Recognition of a rice lectin domain by a minibinder

The surface covered by the binder lay on the SUEL-type lectin domain of beta-galactosidase 1 from Oryza sativa subsp. japonica. It consisted mainly of the domain's last strand and its N-terminal segment, against which the 85-residue binder set a strand and a loop. All structures and binding changes described here were computed, and none was checked by experiment.

Target sequence: GEAGDAVTLSCGGGHAVSSVDVASFGVGRGRCGGYEGGCESKAAYEAFTAACVGKESCTVEITGAFAGAGCLSGVLTVQATC

Starting binder: GIYEFDPETGELRLIEEEEEEEGEINAQIEFRIGEDGKLYGARAEIFDKDFDISLEDIAEIILEVYEENRDKPNKQIAIVFRRPQ

Structure prediction before any mutation:
Amino acid sequence: GEAGDAVTLSCGGGHAVSSVDVASFGVGRGRCGGYEGGCESKAAYEAFTAACVGKESCTVEITGAFAGAGCLSGVLTVQATC
Amino acid sequence: GIYEFDPETGELRLIEEEEEEEGEINAQIEFRIGEDGKLYGARAEIFDKDFDISLEDIAEIILEVYEENRDKPNKQIAIVFRRPQ
């Protein structure tokens, strides 16, 4: 994808991502903390975990598959432990 | 443009101008909570100048998410506003 279609996570300071703690996409019925309550996205969680865990920096393309049924699209929230 | 958040003042400042980019993302916010529990590297990038979000709104988001997570050190946080499908 183009630069505006992907998100880069970077732990900085030589630290690697150890886990992805929150991955939500859209405003939904569930709450996951943070901004406006997210809609948990298993697809986003799996994508960020596969690309990022064990890496100091990773880039993940955003796809419509991240949005689940019943979730309003528009906001992706990812929180990772360094 | 790219904006840097100053945790001491709670304000965002433009630090780099960029041309608009085509893509799925309107804007993004990122920051890290360090091992000391403090907020580091907070930035916002607005890719689409027509996207209607104020700098005050962005600052509120950073502080709200930080406060909810300040007891969990060593976190990298990204919040991305994507164009509607």
């Amino acid at each position: 994808g183009e630069a505006g279609d992907a998100v880069t996570l970077s732990c900085g300071g030589g630290h690697a991502v150890s886990s992805v703690d929150v991955a939500s996409f859209g405003v939904g019925r569930g709450r996951c903390g943070g901004y406006e309550g997210g809609c948990e996205s298993k697809a986003a969680y799996e994508a960020f975990t596969a690309a990022c865990v064990g890496k100091e920096s990773c880039t993940v393309e955003i796809t419509g598959a991240f949005a689940g049924a019943g979730c309003l699209s528009g906001v992706l929230t990812v929180q990772a432990t360094c | 443009g790219i904006y840097e958040f100053d945790p001491e003042t709670g304000e965002l400042r433009l630090i780099e101008e960029e041309e608009e980019e085509e893509g799925e993302i309107n804007a993004q916010i990122e920051f890290r909570i360090g091992e000391d529990g403090k907020l580091y590297g907070a930035r916002a990038e607005i890719f689409d100048k027509d996207f209607d979000i104020s700098l005050e709104d962005i600052a509120e988001i950073i502080l709200e998410v930080y406060e909810e997570n300040r007891d969990k050190p060593n976190k990298q946080i990204a919040i991305v506003f994507r164009r509607p499908q």

Each round altered the best design so far, called the incumbent. Residues belong to the binder unless marked as the target's.

Round 1. N69L/I77Q/I79F replaced I77, which rested on target Q79, and two residues that only grazed the target. The model predicted a far weaker interface. It found no reliable binding arrangement, so contacts could not explain the loss, although a polar glutamine may have spoiled the packing at position 77.

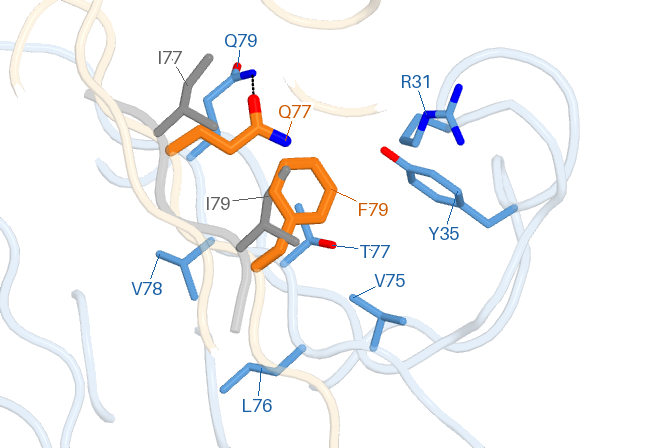
Substitutions I79F and I77Q beside target Y35 and V75 to Q79, with old side chains gray, new ones orange and target residues blue. These views use one predicted model apiece and draw its polar contacts as dashes; the description keeps to bonds found in a majority of the models.

Round 2. G23T/Q28W/R32L changed residues that brushed target D5, A6 and C11, respectively. By the model's reckoning, the variant bound far more weakly than the incumbent. It could not be placed with confidence; the bulk of tryptophan or the loss of glycine's flexibility may have contributed.

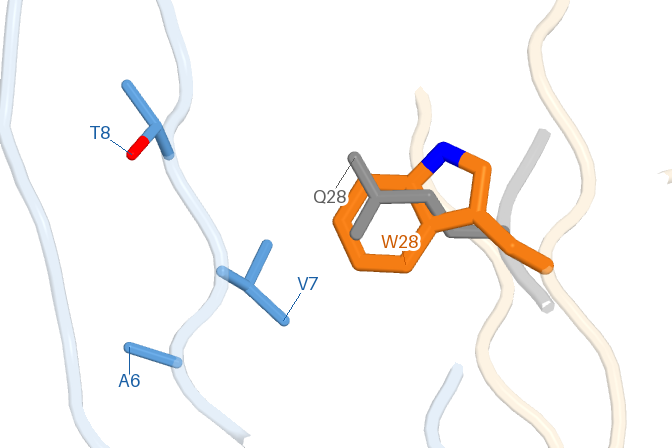
Substitution Q28W beside target A6, V7 and T8.

Round 3. G23H/Q76D/F81L altered the same glycine, together with Q76, which lay against target S10, and F81, against target V75. Predicted affinity fell sharply. No dependable complex emerged, perhaps because the smaller strand side chains reached their partners less well.

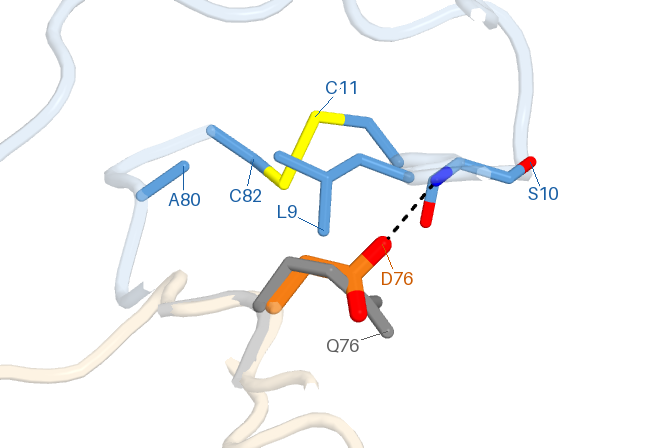
Substitution Q76D beside target L9, S10 and A80.

Round 4. E21G/I25V/N26L changed two residues without lasting target contacts and I25, which nestled among target G4, D5, A6 and I62. The model indicated a greatly weakened interface. The binder's placement was uncertain, leaving the cause unresolved.

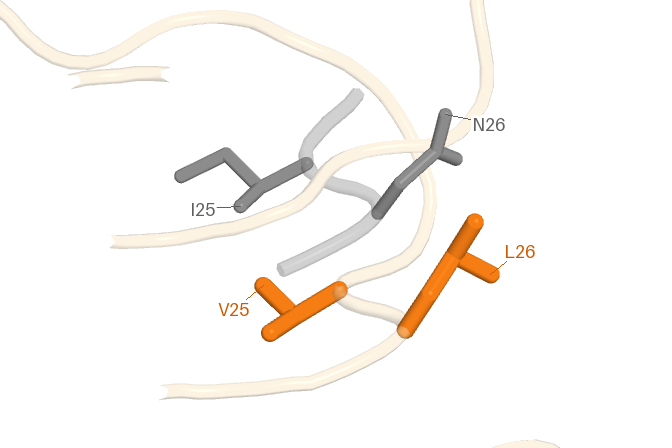
Substitutions I25V and N26L, with the old binder superimposed on the new pose.

Round 5. E24L/V65R/Q76E/R82L replaced E24, close to the like charge of target D5; V65, on target Y35; Q76, on target S10; and R82, on target F25, I62 and G74. The variant was predicted to bind far more strongly and became the incumbent. L24 kept the backbone hydrogen bond to target D5, R65 met target V27, E76 added packing on target L9, and L82 retained the arginine's partners. Relief of charge repulsion and a leucine suited to a nonpolar patch were plausible reasons, though no substitution was tested alone.

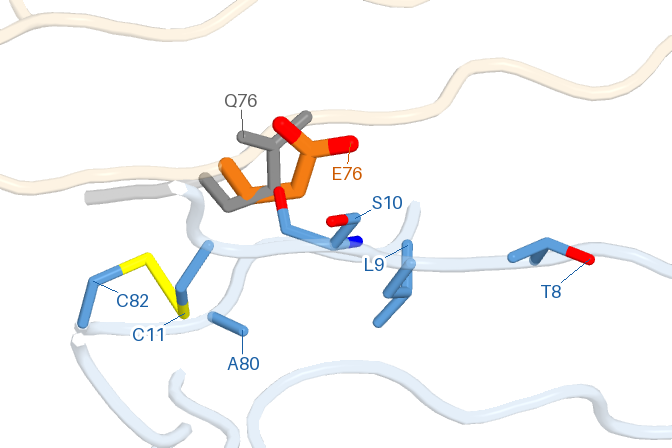
Substitution Q76E beside target L9, S10 and A80.

Round 6. I25V/Q28K/F47Y changed I25 and F47, both against target G4, and Q28, which skimmed target A6 and V7. Computed affinity was about the same, and the incumbent stayed. K28 hydrogen-bonded to the backbone of target A3 and A6, and Y47 to that of target E2. Packing lost at V80 and L82 may have offset these gains.

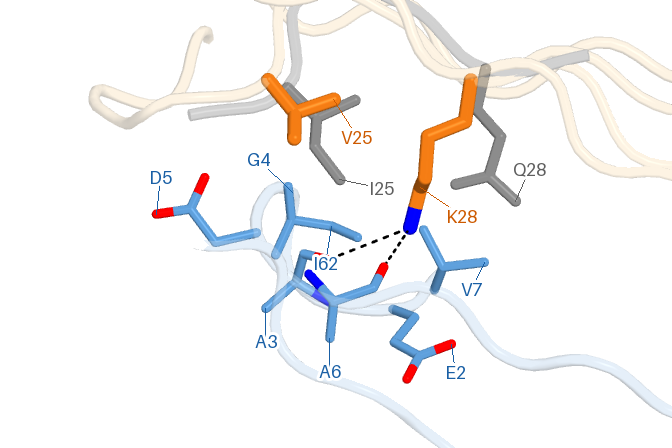
Substitutions I25V and Q28K beside target E2 to V7 and I62.

Round 7. K75N/I79Y/L82I replaced K75, salt-bridged to target D21; I79, loosely touching the target's last strand; and L82, on the patch around target F25. In the model, the interface weakened severely. No trustworthy arrangement was found. Asparagine could not preserve the salt bridge, a possible cause, but either accompanying change might also have fitted poorly.

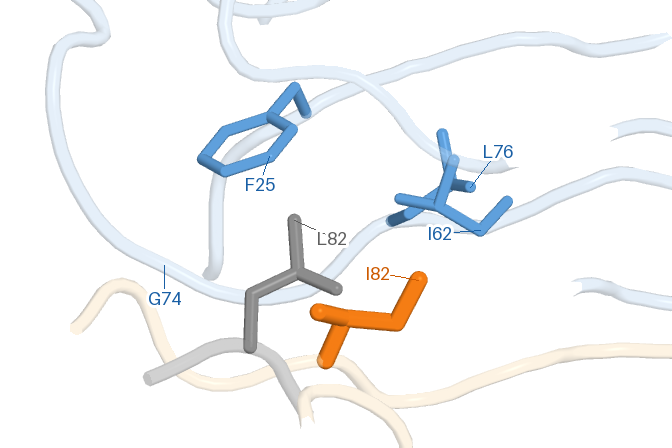
Substitution L82I beside target F25, I62, G74 and L76.

Round 8. I25Y/E64T/N74V changed I25, on target G4 and D5; E64, salt-bridged to target R29; and N74, paired with target C82. The model judged the variant a much weaker binder. V74 kept its pairing and Y25 reached the backbone of target A6 and V7, but the salt bridge vanished, as did the bond from L24 to target D5. The large ring may have gained its contacts by distorting the loop.

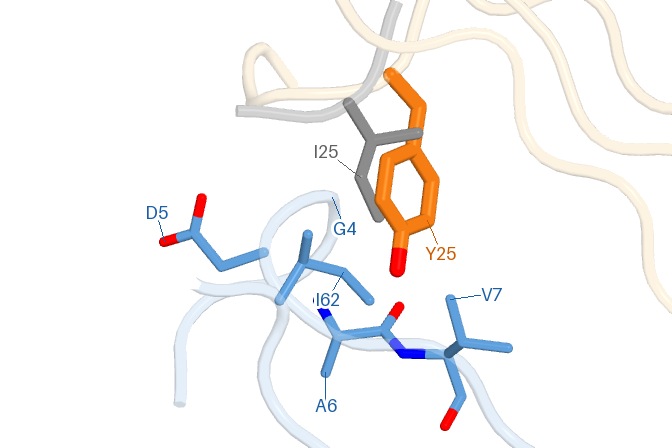
Substitution I25Y beside target G4 to V7 and I62.

Round 9. Q28K/E30I/F47Y replaced Q28 and E30, at the fringe of target A6 to T8, and F47, on target G4. Predicted affinity improved, and all three substitutions were carried forward. K28 hydrogen-bonded to the backbone of target A6 and leaned on target V7, while Y47 met target A3. Lysine's long, amine-tipped chain probably suited this exposed backbone. Yet round 6 had included Q28K/F47Y without benefit, so E30I or keeping I25 apparently mattered, although I30 made no new contact.

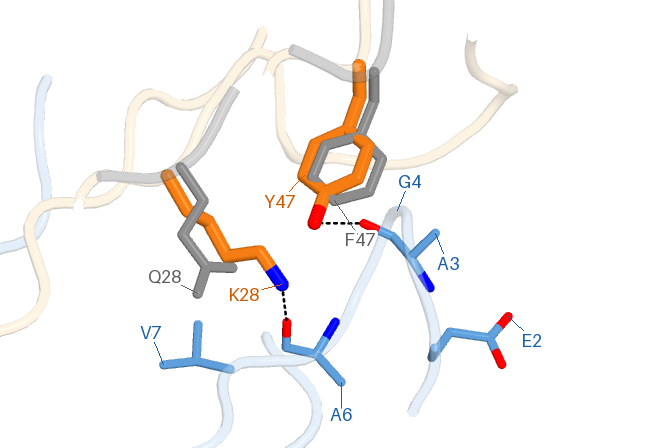
Substitutions Q28K and F47Y beside target A3, G4, A6 and V7.

Round 10. K28F/E64Q/E76F replaced K28 and E76, hydrogen-bonded to the backbone of target A6 and S10, respectively, and E64, by then only grazing target R29. The model predicted a weaker interface. Q64 bonded to the backbone of target G33 and G34, but neither phenylalanine could replace the lost side-chain hydrogen bonds, which may have outweighed that gain.

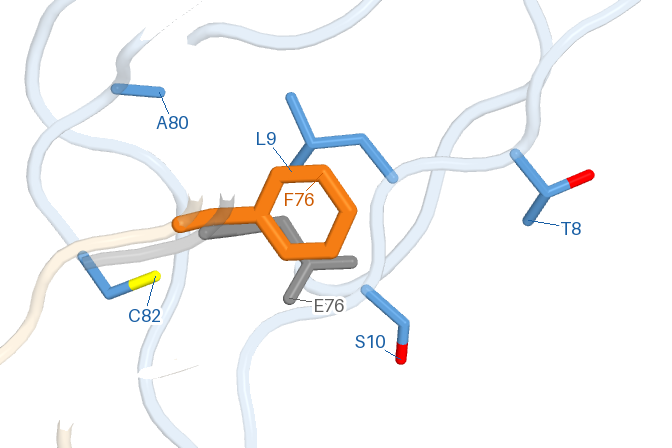
Substitution E76F beside target L9, S10 and A80.

Round 11. R65V/E76L/L82R changed R65, now hydrogen-bonded to target Y35; E76, bonded to target S10; and L82, on target F25. By calculation, the variant bound less well than the incumbent. The new leucine spread onto target C11, A80 and C82, and R82 packed more widely, but the hydrogen bonds to target Y35 and S10 disappeared. Extra packing seemingly did not compensate.

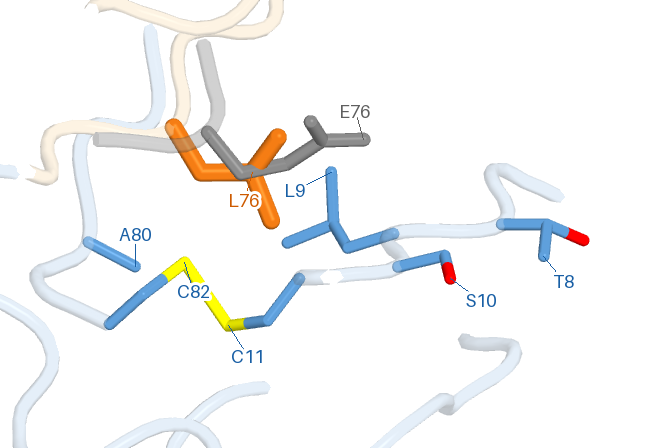
Substitution E76L beside target L9, S10, C11, A80 and C82.

Round 12. I25V/I53M/K72N shortened I25, among target G4, D5, A6 and I62, and changed two loop residues lacking persistent target contacts. Predicted affinity rose slightly, making this the incumbent. V25 exchanged a backbone hydrogen bond with target G4 for one to target D5 and no longer pressed on target A6; M53 and N72 remained uninvolved. These contacts did not clearly explain the small gain.

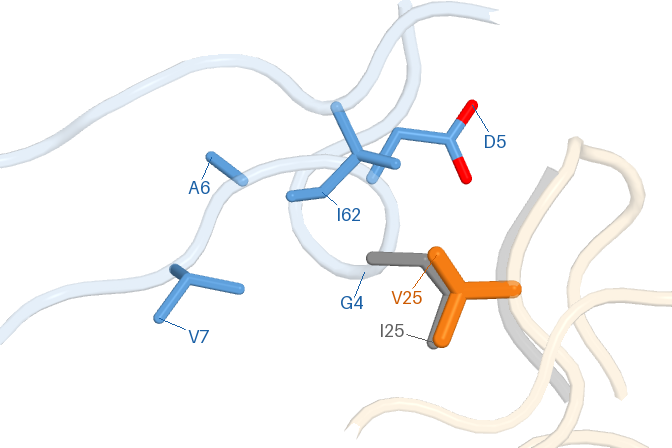
Substitution I25V beside target G4, D5, A6 and I62.

Round 13. L24G/R65V/E76L replaced L24, on target T63; R65, now just brushing target T77; and E76, on target L9 and S10. The modelled interface weakened. G24 lost the packing on target T63, leucine at 76 again traded a hydrogen bond for wider contact, and K75 let go of target T81. The recurrence of R65V/E76L cast suspicion on that pair without separating its members.

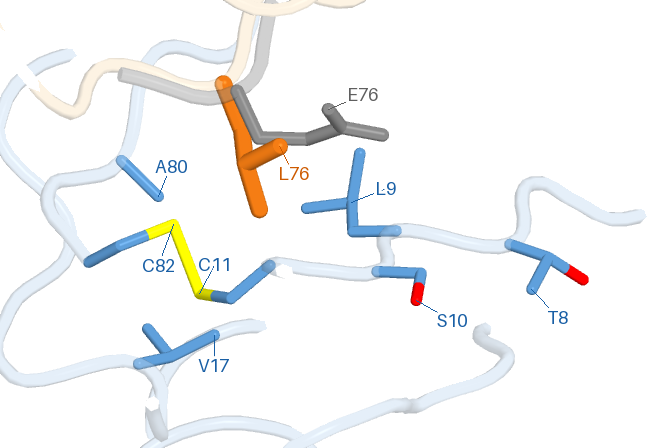
Substitution E76L beside target L9, S10, C11 and C82.

Round 14. V25Q/K28Y/E76Y/L82H changed V25 and L82, on target I62 and F25, respectively, and the backbone-binding K28 and E76. The variant was computed to be a far weaker binder. Both tyrosines found target backbone to bond with, but the binder shifted, Q25 disengaged, and H82 lost the backbone pairing with target G74. Polar side chains probably suited positions 25 and 82 poorly in this setting.

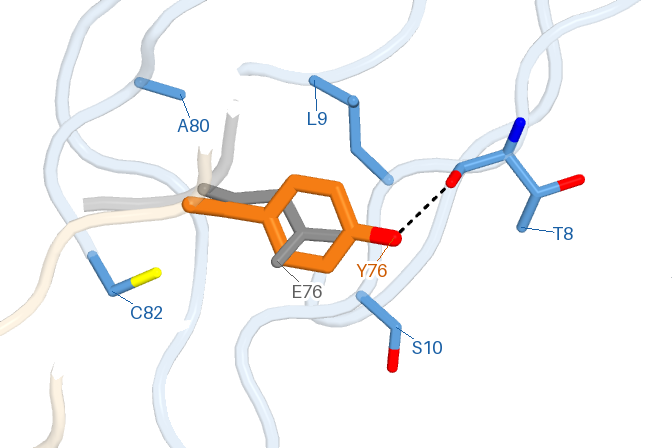
Substitution E76Y beside target T8, L9, S10 and A80.

The best design came from round 12 and was predicted to bind far better than the start. It carried E24L/V65R/Q76E/R82L, Q28K/E30I/F47Y and I25V/I53M/K72N.

Final binder: GIYEFDPETGELRLIEEEEEEEGLVNAKIIFRIGEDGKLYGARAEIYDKDFDMSLEDIAEIILERYEENRDNPNKEIAIVFLRPQ

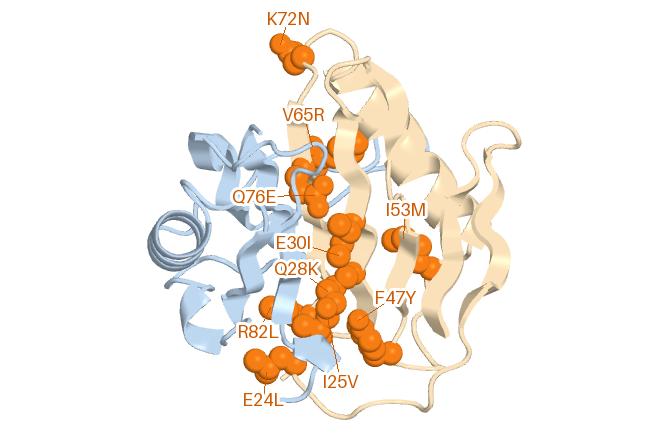
The final complex, with the target pale blue, the binder pale orange and side chains differing from the start shown as orange spheres.

The predictions favored a binder strand, positions 74 to 82, paired backbone to backbone with target C82 to G74. Along it they favored lysine at 75 opposite target D21, glutamate at 76 reaching the backbone of target S10, nonpolar side chains at 77 and 81, and leucine at 82 on target F25. Against the target's N-terminal segment, they favored leucine at 24, compact valine or isoleucine at 25, a hydrogen-bonding lysine at 28, arginine at 32 and an aromatic ring at 47. Because substitutions always came in groups, each preference remained an inference. On that evidence, the things to avoid were an acid at 24 beside target D5, bulky or polar residues at 25, and giving up hydrogen bonds or salt bridges for broader packing.